Biochemist: The target is a GFA family protein from Sphingomonadaceae, possibly just one domain of it.

Target sequence: MGDVIRGGCRCNQLRYESTGAPILSAICHCHGCQRRTGNATGVMFLPAGETRITGDFGSYLDPETTTPIRMLFCTHCGSSVAASAGSYPDVRIVLAASLDDPARFAPRFHMWVSAKAPWVGIDDDLPQFDGHPDWEALGGPPDLGRVSPPSA

Starting binder: DYIDELKKFNDEGLQFDRILLEIYGFAILKLKKKGSKKSLKKAKKFEKTFKKELKKYKKKYKKRKKKK

The predicted pose of the binder on its target:
Amino acid sequence: MGDVIRGGCRCNQLRYESTGAPILSAICHCHGCQRRTGNATGVMFLPAGETRITGDFGSYLDPETTTPIRMLFCTHCGSSVAASAGSYPDVRIVLAASLDDPARFAPRFHMWVSAKAPWVGIDDDLPQFDGHPDWEALGGPPDLGRVSPPSA
Amino acid sequence: DYIDELKKFNDEGLQFDRILLEIYGFAILKLKKKGSKKSLKKAKKFEKTFKKELKKYKKKYKKRKKKK
């Protein structure tokens, strides 16, 4: 499917849509993701220039990151749906659980499985990494297509 | 290369910072491999900014390790 990727918050007031192909899709089990979203988190990296966000949102700038990562959440219902990376304005991260159609999320691997919560089972055959992914093991780096390097 | 260098600075709390650096590092390498005059000029421009971000990453990594 080469059409528009859409998603939003629980109350539907914060929405996004993207015409861009995902740069990277993965499931992160790290403690940070667990704290931010309440569970292992599906992340989908999209080209920001082809991604539009509408609605009022709040944000949390994570001081432990260097880019820095800014989590975006609906001010009405509290749902976290996306993130931006200040040093990489061409990338928008959306949380897979906020997709209108979950089938649009095709993760390539699990990372930080060493931190996985004991109540979470992994029942797919995707590669699992105890920590950071090994791009050689995955058959090469993510396809960057339309993404530009950090602002010149 | 700079991507291999990042393997030395592994930190759970900086995983997305590292992924973003890697995504852009691979983009720069792709431009260099293409080798046209335009691609090489673009790669040099972006590499300058990338090195700045890599320095920020290393500094934060060291700071975080001292806190633990």

How does this 68-residue minibinder sit?

Structural biologist: Its second helix lies across the target, setting Phe16, Ile19, Leu20 and Ile23 against a largely hydrophobic surface around target Phe45. The preceding loop meets target His31 and Trp112, and the third helix reaches target Glu64 and Ser87. Every structure and binding effect we discuss is a computed prediction, not a measurement.

Biochemist: Each candidate is compared with the working design, the best so far. What about R18I?

Structural biologist: Binder Arg18 hydrogen-bonds to target His132 and rests against it. The substitution is computed to be neutral. Isoleucine keeps the contact without the bond, so that bond seems dispensable. The working design stays.

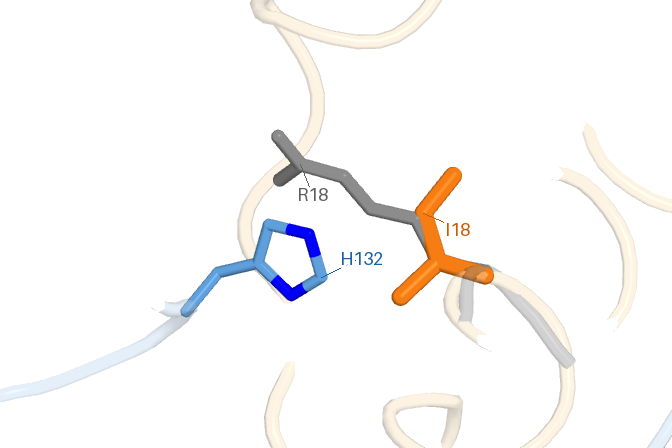
R18I beside target His132, with the old side chain gray, the new one orange and target residues blue. These views use one predicted model apiece and draw its polar contacts as dashes; some don't hold up in repeat predictions, and the text doesn't count them.

Biochemist: And F26N?

Structural biologist: Binder Phe26 lies against target Trp135 and Pro141. Asparagine is computed to be favorable and is carried forward. It keeps only Pro141, but binder Ile3 and Ile23 gain target Pro141 and Pro142 respectively, and binder Lys30 forms a salt bridge with target Asp143. A smaller side chain may let this target loop settle closer.

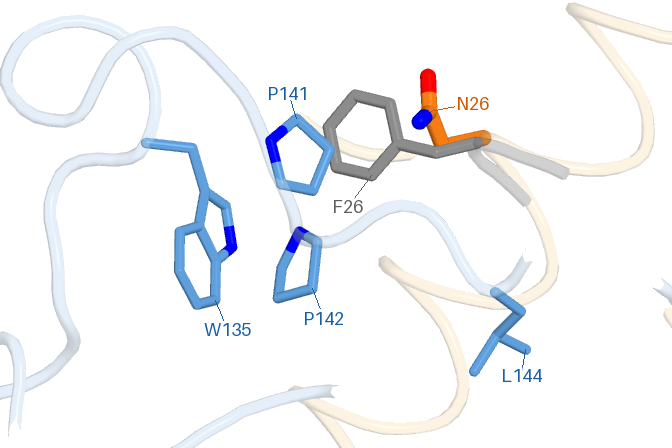
F26N with target Trp135, Pro141, Pro142 and Leu144.

Biochemist: What happens with D17S and E53I?

Structural biologist: Binder Asp17 hydrogen-bonds to the backbone and side chains of target Thr66 and Thr67, and binder Glu53 to target Ser87. The pair is computed to be strongly unfavorable and is dropped. Ser17 loses the backbone bonds, while Ile53 trades its bond for contact with target Tyr88. Either polar loss could be responsible.

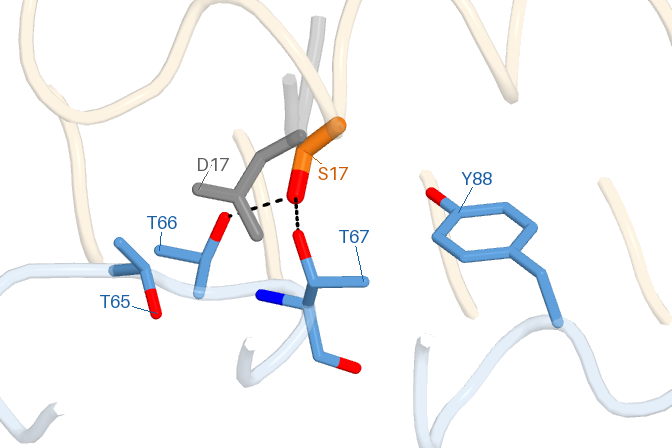
D17S with target Thr65, Thr66, Thr67 and Tyr88.

Biochemist: Q15N with R18Y?

Structural biologist: Binder Gln15 hydrogen-bonds to target Trp112 and His132 and touches Met111; Arg18 also binds that histidine. This candidate is computed to be highly unfavorable. Asn15 keeps its bonds but loses Met111, and Tyr18 adds bonds to target Pro133 and Trp135. Binder Phe16 loses target Cys28 and Val43, so the new bonds may come at the expense of central packing.

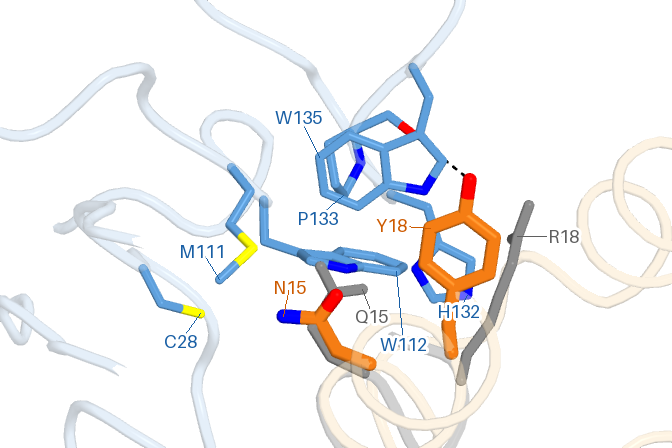
Q15N and R18Y near target Met111, Trp112, His132, Pro133 and Trp135.

Biochemist: How does Y24M fare?

Structural biologist: Binder Tyr24 contacts target Tyr88 and Pro150. Methionine is computed to make no real difference and is not adopted. It keeps Tyr88 alone, suggesting that the Pro150 contact contributes little.

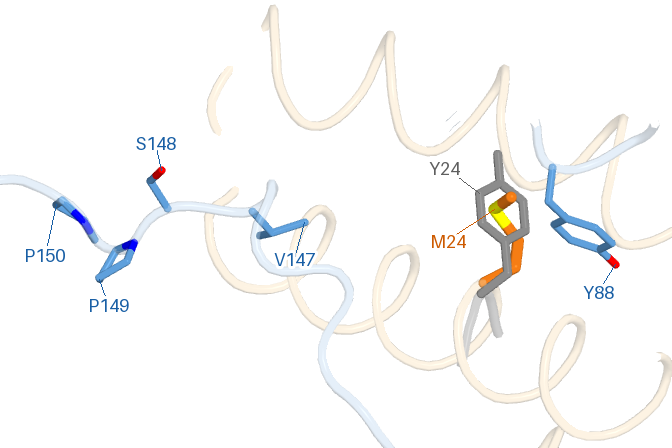
Y24M with target Tyr88 and the stretch from Val147 to Pro150.

Biochemist: E22L together with E53T?

Structural biologist: Binder Glu22 hydrogen-bonds to target His132 and Trp135, and Glu53 to target Ser87. Replacing both is computed to be strongly unfavorable, and the binder cannot be placed reliably. Leucine cannot make Glu22's bonds, a possible cause, but there are no dependable contacts to inspect.

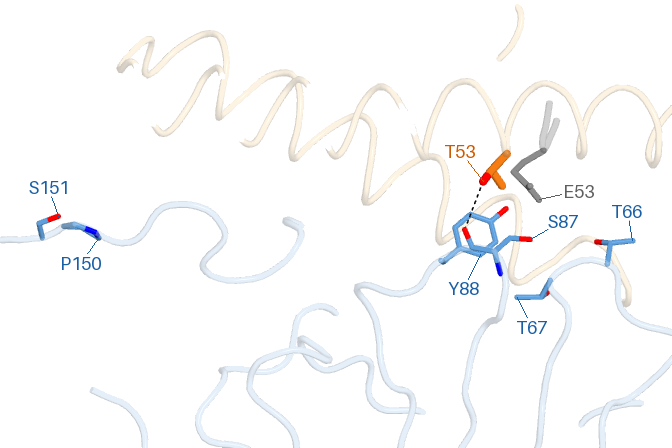
E53T near target Thr66, Thr67, Ser87 and Tyr88.

Biochemist: What about L14F and K42V?

Structural biologist: Binder Leu14 only grazes target residues 64 to 66, and binder Lys42 has no lasting contact. Together the substitutions are computed to be unfavorable. Phe14 meets target Thr65 and Thr66, and Val42 meets target Val147, but binder Asp17 loses Thr65 and binder Phe16 loses target Met111. The ring may disturb its neighbors, though its effect is not isolated.

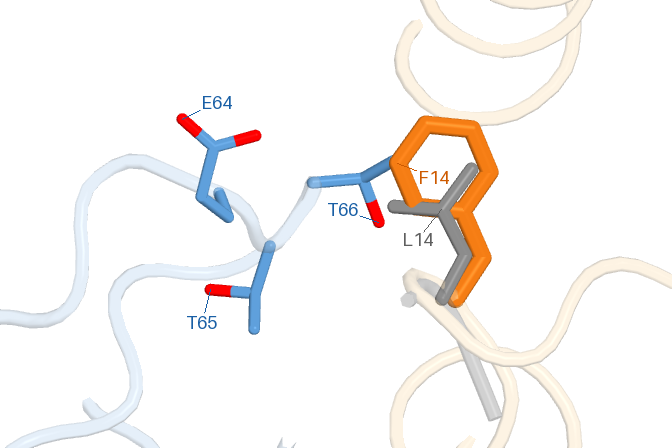
L14F beside target Glu64, Thr65 and Thr66.

Biochemist: And L21F with E53D?

Structural biologist: Binder Leu21 brushes target Tyr88, while Glu53 has its bond to target Ser87. The computed effect is neutral, so neither is kept. Phe21 rests against target Thr67 and Tyr88, and the shorter Asp53 hardly reaches Ser87. Either that bond matters little or a gain offsets its loss.

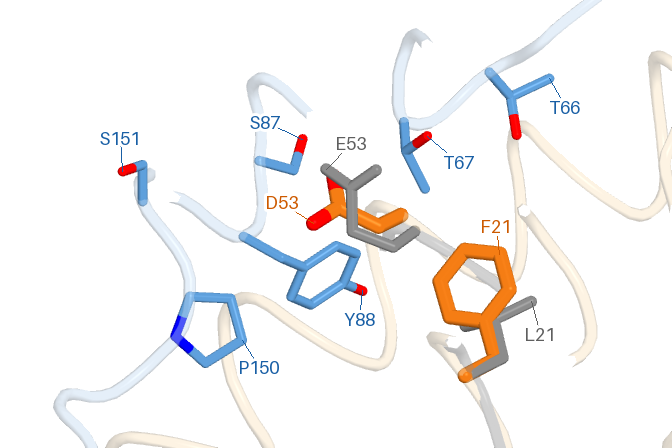
E53D and L21F with target Thr67, Ser87 and Tyr88.

Biochemist: What do A27T and K42L do?

Structural biologist: In the working design, neither binder Ala27 nor Lys42 touches the target consistently. The pair is computed to be favorable, and both are carried forward. Thr27 lies against target Leu144 and hydrogen-bonds to its backbone, Leu42 reaches target Val147, and binder Asn26 gains a bond to the backbone of target Pro141. A better grip on this loop is the likely reason, though the credit cannot be divided.

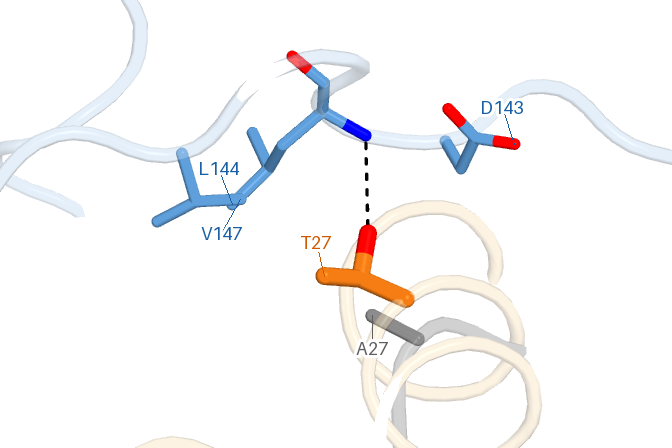
A27T with target Asp143, Leu144 and Val147.

Biochemist: E12V plus E22F?

Structural biologist: Binder Glu12 hydrogen-bonds to target His31 and touches Cys30 and Trp112; Glu22 bridges target His132 and Trp135. The result is computed to be very unfavorable. Val12 makes no lasting contact, and Phe22 lies against target Trp135 and Pro141 without hydrogen bonds. Nonpolar contact apparently cannot replace the two polar anchors together.

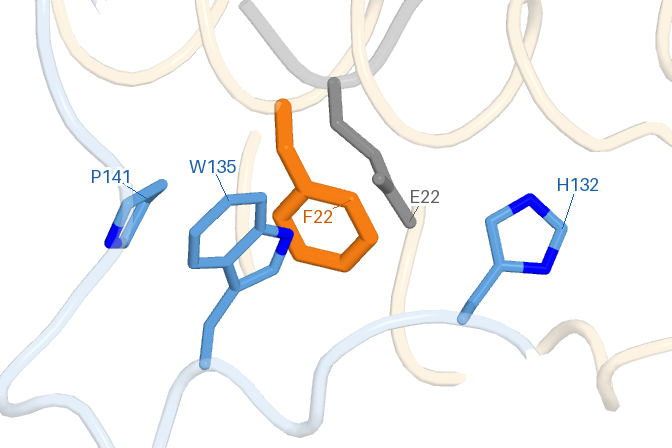
E22F with target His132, Trp135 and Pro141.

Biochemist: How about K38E and F46Y?

Structural biologist: Binder Lys38 has no stable target contact, while binder Phe46 touches target Asp90, Leu144 and Val147. This combination is computed to be favorable and becomes the working design. Tyr46 hydrogen-bonds to Asp90 and keeps Leu144, although both it and binder Leu42 lose Val147. A hydroxyl suits the neighboring carboxylate, but Glu38, still without a contact, could contribute through charge.

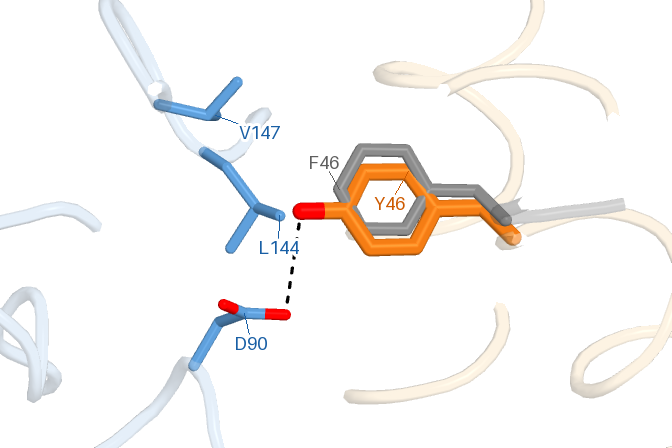
F46Y with target Asp90, Leu144 and Val147.

Biochemist: E22M with T49I?

Structural biologist: Binder Glu22 bonds to target His132 and Trp135, and binder Thr49 touches target Ser87 and Tyr88. These substitutions are computed to be unfavorable. Met22 lies against target Trp135 and Pro141, and Ile49 shifts to target Pro89. Losing the glutamate's bonds may again matter, though it is not the only change.

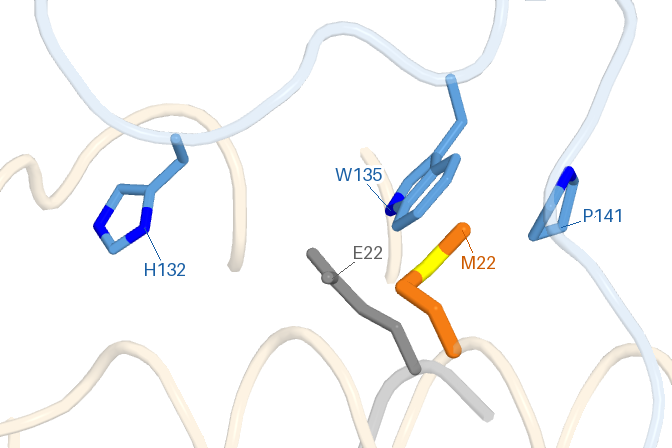
E22M beside target His132, Trp135 and Pro141.

Biochemist: And R18Y alongside K67R?

Structural biologist: Binder Arg18 binds target His132, whereas binder Lys67 has no regular partner. The candidate is computed to be unfavorable. Arg67 finds no partner either. Tyr18 extends to target Pro133 and Trp135, while binder Ile3 loses target Trp135 and Pro141. The ring may be displacing the first helix.

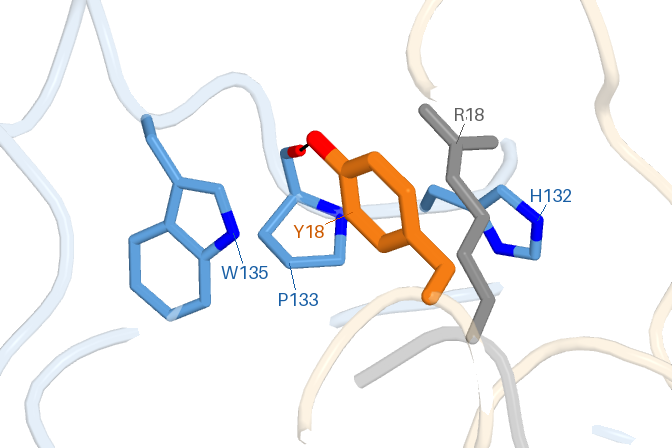
R18Y with target His132, Pro133 and Trp135.

Biochemist: What of R18A and E53P?

Structural biologist: Arg18 meets target His132, and Glu53 bonds to target Ser87 and touches Tyr88. Changing both is computed to be unfavorable. Ala18 scarcely reaches the histidine; Pro53 keeps its neighbors but loses the bond. Lost contact at binder position 18 or proline straining the third helix could explain it.

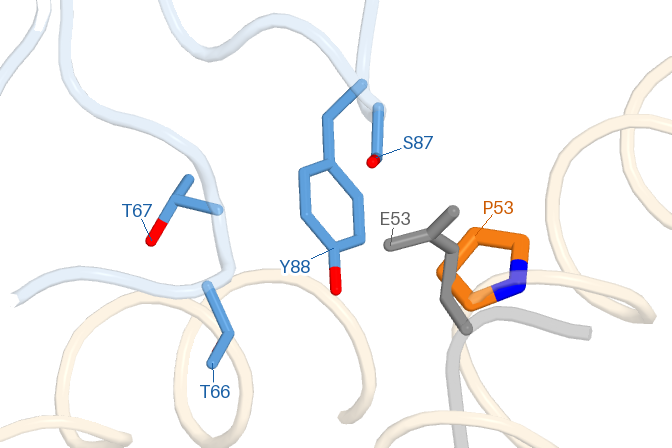
E53P near target Thr66, Thr67, Ser87 and Tyr88.

Biochemist: I23L?

Structural biologist: Binder Ile23 nestles among target Ile23, Phe45 and residues 142 to 144. Leucine is computed to be neutral, and isoleucine stays. It retains all those partners except Phe45, so the site seems to accept either branched shape.

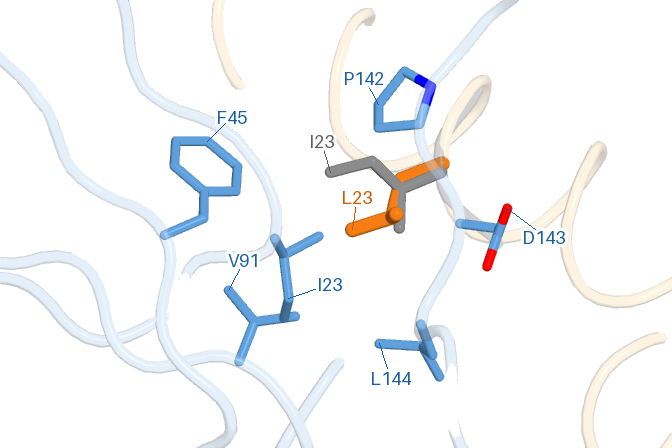
Binder I23L with target Ile23, Phe45, Pro142, Asp143 and Leu144.

Biochemist: What does N10Q do?

Structural biologist: Binder Asn10, in the loop, rests against target Trp112. The extra methylene is computed to be strongly unfavorable. Gln10 keeps Trp112 and adds a bond to the backbone of target His132, while binder Ile3, Leu20 and Thr49 each lose a contact. The loop may need asparagine's geometry, but the contacts do not explain so large a penalty.

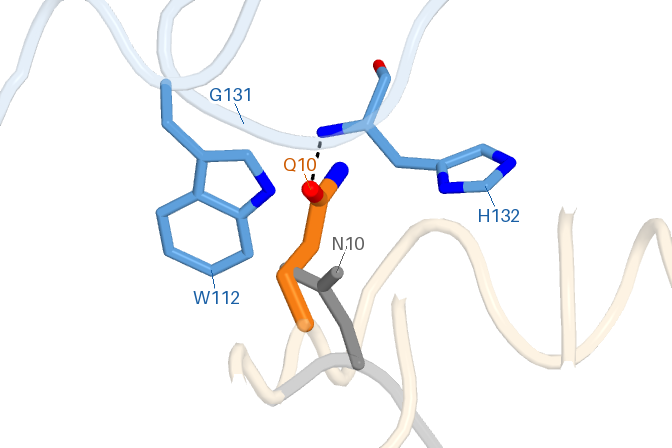
N10Q with target Trp112, Gly131 and His132.

Biochemist: N10V and R18N together?

Structural biologist: Binder Asn10 touches target Trp112, and Arg18 target His132. This pairing is computed to be highly unfavorable, with no trustworthy placement of the binder. The glutamine result makes position 10 a suspect, but Asn18 could contribute.

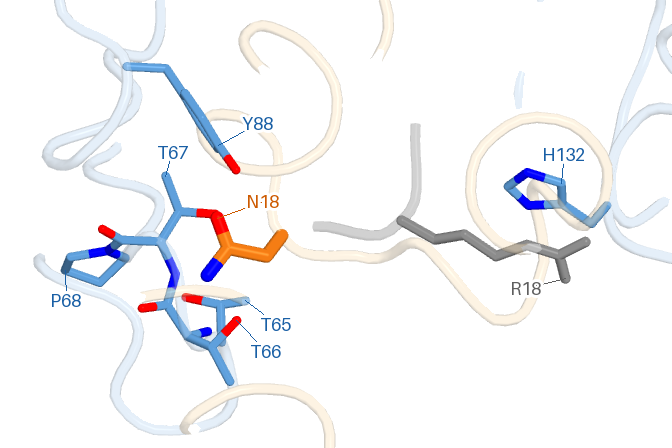
R18N overlaid on the working design's pose, with target Thr66, Thr67, Tyr88 and His132.

Biochemist: E22Q with Y24V?

Structural biologist: Binder Glu22 has its bonds to target His132 and Trp135. Binder Tyr24 now touches target Tyr88, Val91 and Leu144 and hydrogen-bonds to Asp90. The two are computed to be strongly unfavorable. Gln22 keeps only Trp135, and Val24 only Tyr88. The lost histidine bond may matter, as may valine's short reach, since the longer methionine is tolerated in an earlier design.

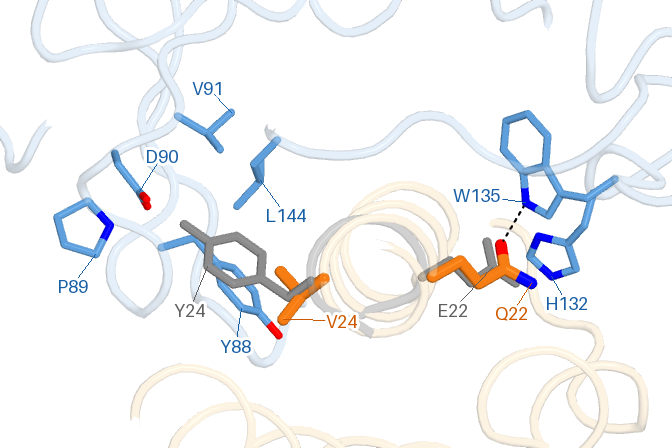
E22Q and Y24V with target Tyr88, Asp90, Val91, His132, Trp135 and Leu144.

Biochemist: And I19Y with F50Y?

Structural biologist: Binder Ile19 fits against target Phe45, Met111 and His132, while binder Phe50 only skims target Tyr88. The double substitution is computed to be very unfavorable, leaving the binding arrangement uncertain. Tyrosine may be too bulky at position 19, though no contacts are available to confirm that.

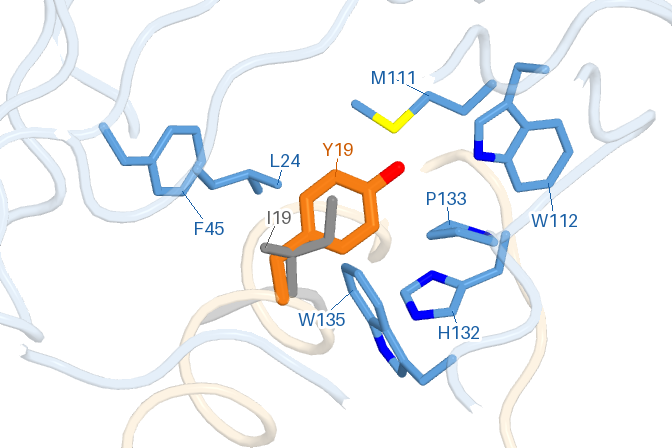
I19Y among target Leu24, Phe45, Met111, Trp112 and His132.

Biochemist: Which design comes out best overall?

Structural biologist: The one carrying F26N, A27T, K38E, K42L and F46Y. It is computed to be far more favorable than the start, with a confidently predicted interface.

Final binder: DYIDELKKFNDEGLQFDRILLEIYGNTILKLKKKGSKESLKLAKKYEKTFKKELKKYKKKYKKRKKKK

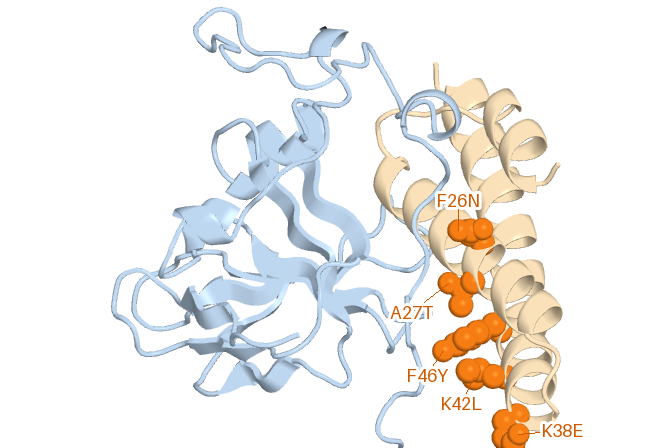
The final complex, with the target pale blue, the binder pale orange and side chains that differ from the start as orange spheres.

Biochemist: So what does this target want from a binder?

Structural biologist: The predictions favor a hydrophobic center, with binder Phe16, Ile19, Leu20 and Ile23 around target Phe45; leucine also serves at 23. Around that center they favor keeping binder Asn10 and Gln15 at target Trp112, and carboxylates at binder positions 12, 17 and 22, facing target His31, Thr66 and Thr67, and His132 and Trp135, respectively. Of those, only Asn10 is changed on its own.

They also favor small polar residues at binder positions 26 and 27 to bond with the backbone of target residues 141 to 144, binder Lys30 opposite target Asp143, and binder Tyr46 to reach target Asp90. Binder position 18 accepts arginine or isoleucine, and position 24 tyrosine or, in the earlier design, methionine.

The predictions argue against replacing Asn10 and, with the caution due to paired substitutions, against removing those carboxylates, putting aromatic rings at binder positions 14, 18 or 19, or placing proline in the third helix. Added contacts do not appear to help when established ones are lost to make room.